# Side-chain chemistry of a minibinder against a DUF2314 protein

This site on a DUF2314 domain-containing protein from Flavobacteriaceae poses a mixed chemical problem. Aromatic and aliphatic groups lie among carboxylates and exposed backbone, so a binder must cover greasy surface while satisfying polar neighbours. The starting design, a 72-residue minibinder, does so mainly through its third helix. All structures and binding effects described here are computational predictions, not measurements.

Target sequence: MLSSCKENTSAKTERNGEPDVYNVEDDNAKMNQAMEAAKNSVQEFQDALLSDNPNFEFFAIKQKFEAIEGTEHIWIQDIQLVDTDFMGIVANEPVYAQKVKLGDTISIDRSNISDWMYYDEGKVVGGYTIRVIRDELSPEEQAQFDDENGLIFK

Starting binder: MFSLSLKDFEGEFEEFLRITDIEEAKKAMKNFKEEFKKVKEEAKKGGISREEYFQYINYYRRFMRYYFKLKE

The two are predicted to dock like this:
């Protein structure tokens, strides 16, 4: 078919032409639940960040951006807390949200946080939306996904 | 005087995959952490493109994954 899949994620998603776009509704429901779980647990992320524990690395927040074309979720890495504001570096190339660019330092809009993650001795804490994407993969695809993205899940 | 290329970082990752001794791996991981600090500082100065910076991050994450799986 002319446009089998409309997934617009990182450059690593070109392999996903097989997933049927029509089945995305179930994934959207699971994705919405994951985003809600992340949003309701941001305090856990903040506590970890403020702990200064040397075993905790790669603090990242995924933020929703509104554009005329629709909603876009973008990962912001190297998160720091300055006063009460999270700040970090844009880590995805935006497709629609042209107000930010890969590599920009920005302040996080807390009301639009849709995920968070950090590594605890190499293991992912959080990453609720990443787990949804991963759970759709076959075991072989999961192993490759984990290796290519440097992930260890409990 | 930033000299660590993405190809150099990839090569270090490939050599890291050959390490089976945990004490040798700890030393290598510490070295990667120090090199990544330099990558981060260079990225802030604009000496590394945005695309390259993301690739350095991804290699560092893959280092971490191998290292912590080895500790198990």
């Amino acid at each position: 078919m002319l446009s089998s899949c409309k997934e617009n994620t990182s450059a690593k998603t070109e392999r996903n032409g097989e997933p049927d776009v029509y089945n995305v509704e179930d994934d959207n429901a699971k994705m919405n639940q994951a985003m809600e779980a992340a949003k309701n647990s941001v305090q856990e992320f903040q506590d970890a960040l403020l702990s200064d524990n040397p075993n905790f690395e790669f603090f990242a927040i995924k933020q929703k951006f509104e554009a005329i074309e629709g909603t876009e979720h973008i990962w912001i890495q190297d998160i720091q807390l300055v006063d009460t504001d999270f700040m970090g570096i844009v880590a995805n190339e935006p497709v629609y949200a042209q107000k930010v660019k890969l590599g920009d330092t920005i302040s996080i809009d807390r009301s639009n946080i849709s995920d968070w993650m950090y590594y605890d001795e190499g293991k992912v804490v959080g990453g609720y939306t990443i787990r949804v994407i991963r759970d759709e993969l076959s075991p072989e695809e999961q192993a490759q996904f984990d290796d290519e993205n440097g992930l260890i899940f409990k | 005087m930033f000299s660590l290329s993405l190809k150099d970082f990839e090569g270090e990752f490939e050599e890291f995959l050959r390490i089976t001794d945990i004490e040798e791996a700890k030393k290598a991981m510490k070295n990667f952490k120090e090199e990544f600090k330099k990558v981060k500082e260079e990225a802030k100065k604009g000496g590394i493109s945005r695309e390259e910076y993301f690739q350095y991050i991804n290699y560092y994450r893959r280092f971490m994954r191998y290292y912590f799986k080895l500790k198990e």

Every substitution is in the binder. Each variant is built on and compared with the reference, meaning the best design up to that point.

## 1. I57->E + R62->K

Basically, I57->E + R62->K pushes predicted binding downward. In the reference, binder I57 rests against target F58, while binder R62 pairs with target D147 and hydrogen-bonds to its backbone. The variant has no reliable pose. Both the new acid and the lost guanidinium could contribute, and neither substitution is kept.

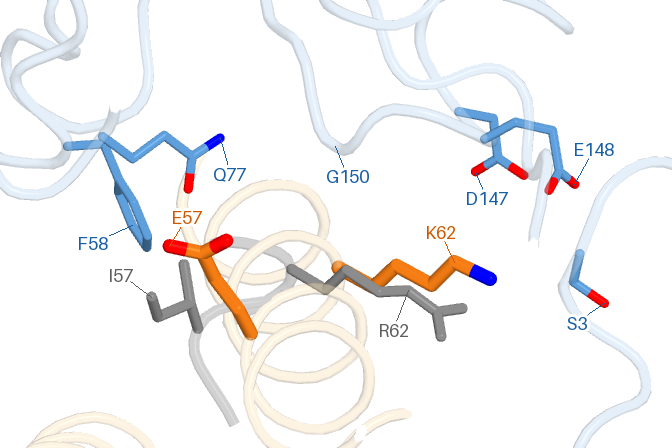
I57->E + R62->K near target F58, Q77, D147 and E148, with old side chains gray, new ones orange and target residues blue. Here and below, any dashes link polar atoms that lie close in one sampled model; the description keeps to bonds found in a majority of the models.

## 2. R65->F + K69->I

Status of R65->F + K69->I: predicted affinity diminished versus the reference. Binder R65 lies along target D146, D147 and G150 to I152, forming a salt bridge to D147 and a hydrogen bond to the L151 backbone. Binder K69 touches target I152. Phenylalanine cannot supply those polar bonds, but the variant's placement is uncertain and either substitution could be responsible.

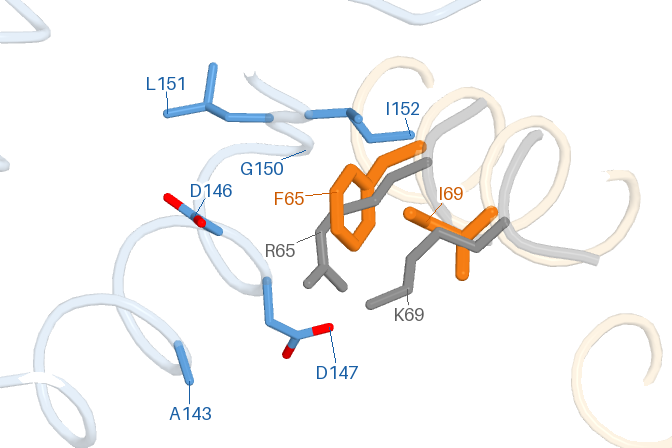
R65->F + K69->I, overlaid on the earlier pose, near target D147, L151 and I152.

## 3. R61->M

Incorporating R61->M is predicted to reduce affinity sharply. Binder R61 lies against target F58 and Y119, and with methionine no dependable complex emerges. A flexible hydrophobic chain seems insufficient here, perhaps because aromatic rings favor a flat, cationic guanidinium.

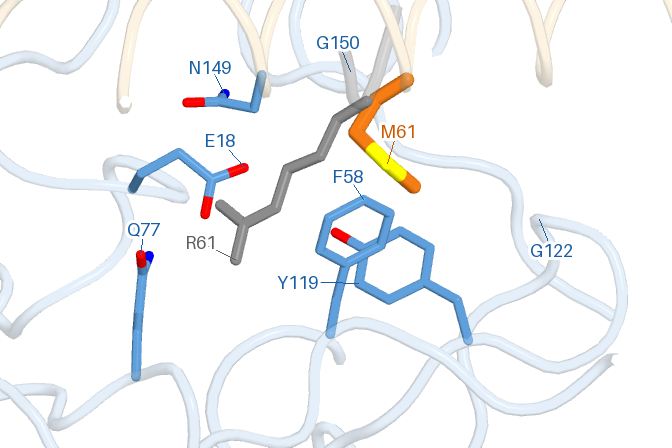
R61->M near target F58 and Y119.

## 4. I57->K

Carrying I57->K, the modelled complex appears more stable than the reference. Lysine preserves the contact with target F58 and adds a hydrogen bond to target Q77 and a salt bridge to target D78. Its hydrocarbon stem probably stands in for isoleucine while its amine reaches polar partners.

Elsewhere, binder Y53 settles against target D78 and binder F54 against target V90, while binder F36 leaves target F58 and binder M64 leaves target Y119. This variant becomes the reference.

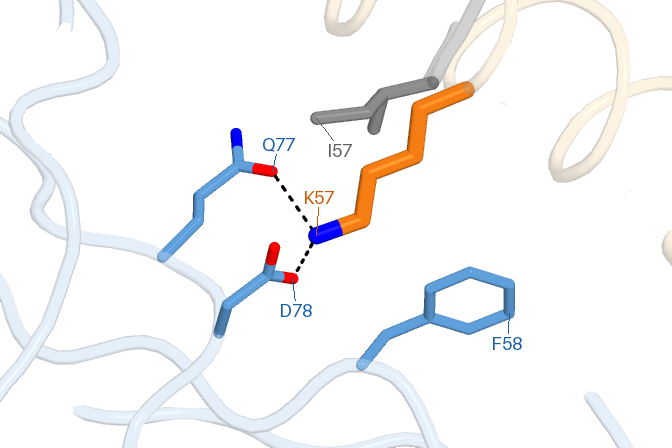
I57->K near target F58, Q77 and D78.

## 5. Y60->W

Basically, Y60->W pushes predicted binding far downward. Binder Y60, on the third helix, leans on target F58. Tryptophan is also aromatic, yet the variant cannot be placed with confidence, suggesting that the larger ring fits poorly.

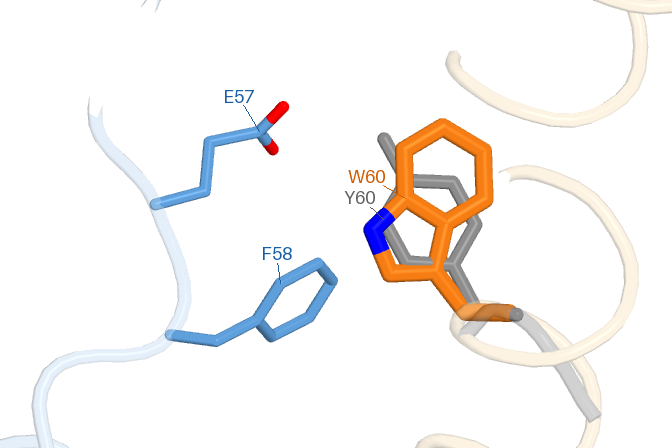
Y60->W, overlaid on the earlier pose, near target E57 and F58.

## 6. K57->M + R65->E

Status of K57->M + R65->E: predicted affinity below that of the reference. The binder adopts a different pose. Its M57 touches target N149 instead of F58, Q77 and D78. Its E65 leaves the stretch around target D147 for target I133 and K62, making a salt bridge with the latter but approaching the like charge of target E25. Removing both cations plausibly undermines the original pose, though their shares cannot be separated.

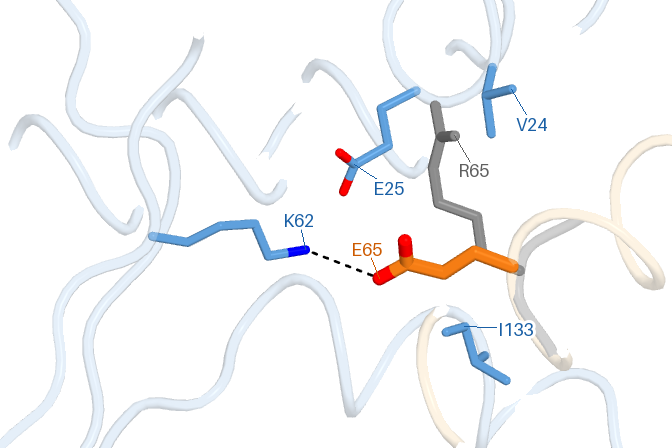
R65->E, with the old binder overlaid on the new pose, near target E25, K62 and I133.

## 7. M64->I

Incorporating M64->I is expected to lower affinity greatly. Binder M64 touches target F58, whereas the isoleucine variant finds no convincing pose. Branching close to the backbone may suit this helical position poorly, but the contacts alone do not explain so large an effect.

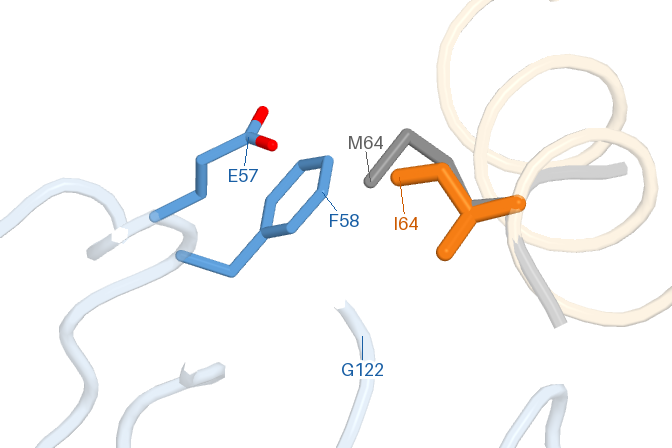
M64->I near target E57, F58 and G122.

## 8. K57->E + R61->H

Carrying K57->E + R61->H, the modelled complex appears much less stable than the reference. Its geometry is unresolved. Glutamate would put an acid where binder K57 pairs with target D78, and histidine offers less reach and charge than binder R61 beside target F58 and Y119. Either could be costly.

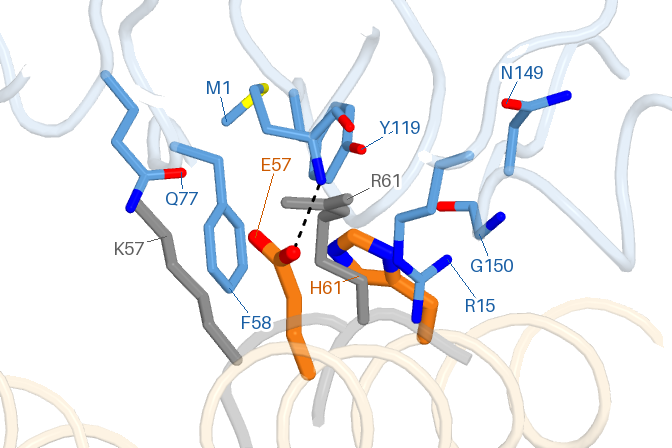
K57->E + R61->H near target F58, Q77 and Y119.

## 9. F68->D + E72->V

Basically, F68->D + E72->V lowers predicted binding. Binder F68 covers target E121 and G122, but aspartate contacts target I152 instead. Binder E72, in the terminal loop, only grazes target K123, and valine has no lasting partner.

Binder R62 also loses its bonds to target D147, and binder N58 its hydrogen bond to the target E148 backbone. New contacts from binder F36, R50 and R61 to target F58, T105 and G150, respectively, apparently do not compensate. Neither substitution is tested alone.

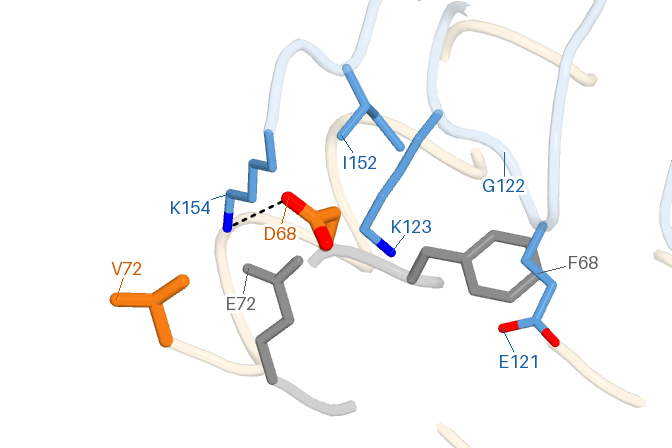
F68->D + E72->V near target E121, G122, K123 and I152.

## 10. Y53->I + R61->N

Status of Y53->I + R61->N: predicted affinity greatly diminished versus the reference. Isoleucine lacks the hydroxyl with which binder Y53 can hydrogen-bond to target D78, and asparagine is much shorter than the arginine spanning target F58 and Y119. No trustworthy pose results. Since R61->M is damaging by itself, this pair says little about binder position 53.

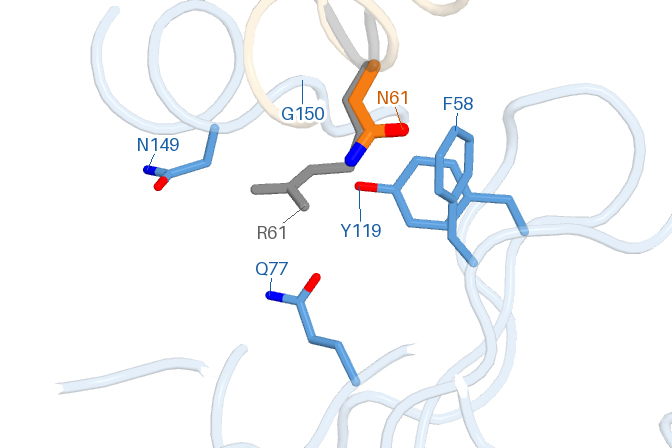
R61->N, overlaid on the earlier pose, near target F58 and Y119.

## 11. R62->K

Incorporating R62->K alone is predicted to cut affinity steeply. Binder R62 engages both the carboxylate and backbone of target D147 and rests on target E148. Lysine retains the charge but yields no clear pose, so the spread of hydrogen-bond donors on arginine probably matters. This substitution may also account for variant 1.

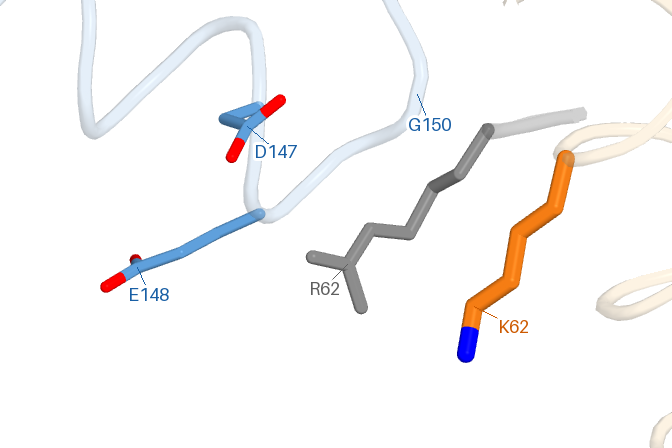
R62->K near target D147, E148 and G150.

## 12. Y60->T + F68->L

Carrying Y60->T + F68->L, the modelled complex appears far less stable than the reference. The binder gives up rings facing target F58 and target E121 and G122, and its position becomes uncertain. Smaller side chains may cover these surfaces poorly, though neither change is isolated.

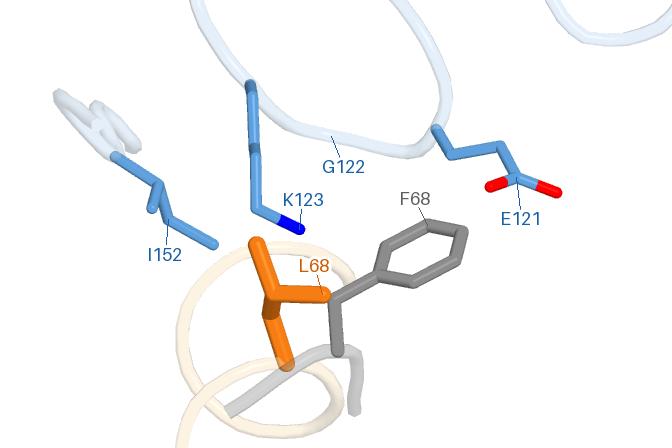
F68->L, overlaid on the earlier pose, near target E121 and G122.

## 13. K57->F + R65->N

Basically, K57->F + R65->N drives predicted binding steeply downward. The variant has no credible pose, and neither replacement can form the binder's salt bridges to target D78 and D147. As in variant 6, losing both charges is a plausible but unproven cause.

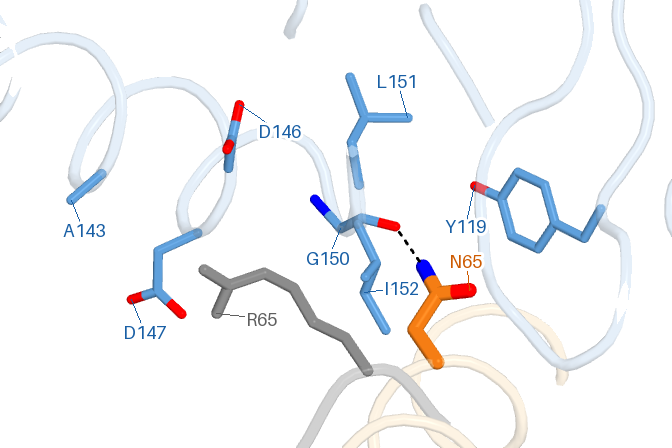
R65->N near target D146, D147, L151 and I152.

## 14. R61->F

Status of R61->F: predicted affinity far below that of the reference. A ring might seem a natural partner for target F58 and Y119, but the binder no longer settles reliably. Together with the methionine, histidine and asparagine variants, this suggests a need for arginine's combination of reach and charge.

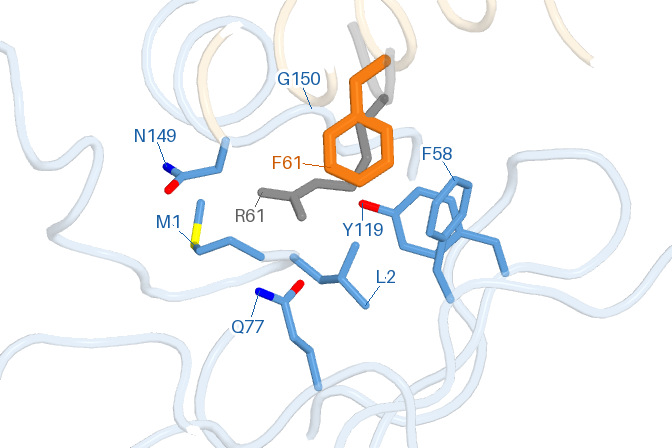
R61->F near target F58 and Y119.

## 15. R50->A

Incorporating R50->A is predicted to boost affinity greatly. In the reference, binder R50 contacts target I89 and G103 and hydrogen-bonds to the G103 backbone. Alanine simply nestles against target L102. The contacts do not explain the size of the gain, although a small, helix-favoring residue may avoid the cost of confining a long, charged chain beside hydrophobic surface. This variant becomes the reference.

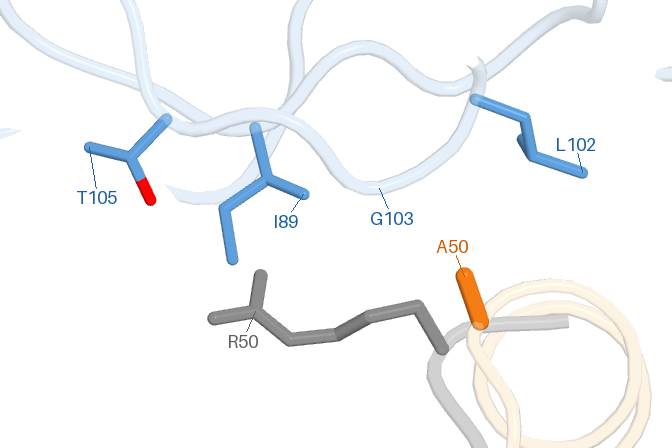
R50->A near target I89, L102 and G103.

## 16. M64->N + F68->Y

Carrying M64->N + F68->Y, the modelled complex appears more stable than the reference. Binder M64 here touches target E57, F58 and G122, while asparagine retains only F58. Tyrosine covers target E121 and G122 just as phenylalanine does. Greater polarity may suit this acidic neighbourhood, but no new bond explains the gain and neither substitution can take sole credit. Both enter the reference.

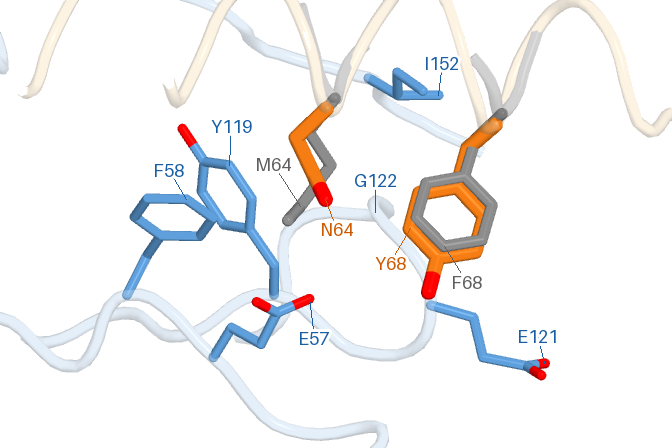
M64->N + F68->Y near target E57, F58, E121 and G122.

## 17. Y60->L + K69->L

Basically, Y60->L + K69->L sends predicted binding sharply downward. Leucines replace the binder's ring against target F58 and its lysine against target I152, leaving no well-defined complex. The pair does not reveal which loss matters more.

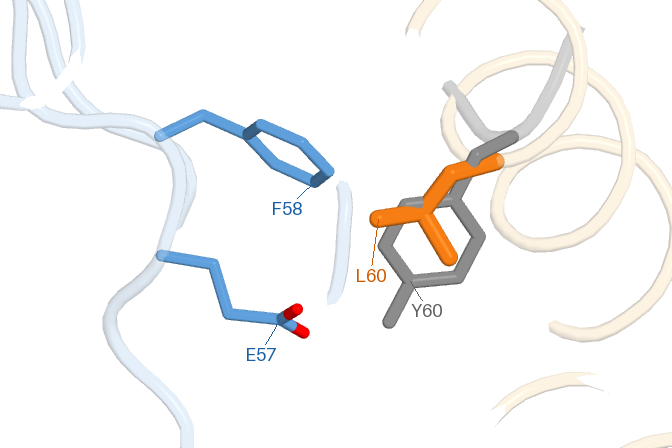
Y60->L near target E57 and F58.

## 18. K69->L

Status of K69->L alone: predicted affinity greatly diminished versus the reference. Leucine looks compatible with target I152, yet the pose becomes unreliable, which that contact does not explain. Lysine's charge may complement the acidic target at longer range. This substitution could also account for variant 17.

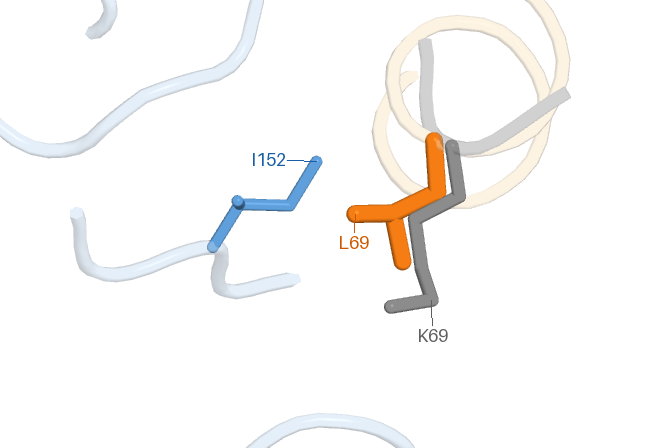
K69->L, overlaid on the earlier pose, near target I152.

## The best design and what this target favors

Variant 16 is the best overall, carrying R50->A + I57->K + M64->N + F68->Y. Its predicted binding is far better than that of the starting design, and its interface is modelled with confidence.

Final binder: MFSLSLKDFEGEFEEFLRITDIEEAKKAMKNFKEEFKKVKEEAKKGGISAEEYFQYKNYYRRFNRYYYKLKE

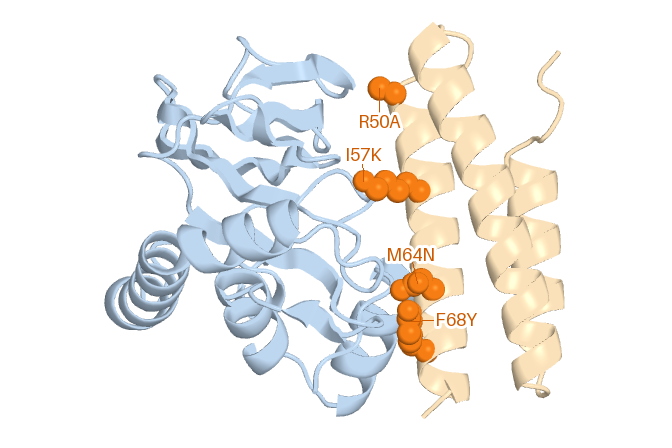
The whole final complex, with the target pale blue, the binder pale orange and side chains that differ from the start as orange spheres.

The predictions favor a helix with specific cations along its binding face. Binder K57 links target F58, Q77 and D78, binder R61 lies against target L2, F58 and Y119, and binder R62 and R65 grip target D147 and nearby backbone. Binder K69 is preferred beside target I152. Single substitutions support positions 57, 61, 62 and 69, while the evidence for 65 comes only from pairs.

Around these, the models favor a small residue at binder position 50, tyrosine at 60, and asparagine at 64 together with tyrosine at 68. Binder Y53 and N58 supply hydrogen bonds to target D78 and the target E148 backbone, and binder F54 covers target I89, V90, A91 and L102, though none is varied alone.

The predictions argue against hydrophobic replacements at binder positions 61 and 69, lysine at 62, tryptophan at 60 and isoleucine at 64. Acids at 57, 65 and 68 also look unfavorable, although each appears only alongside another substitution.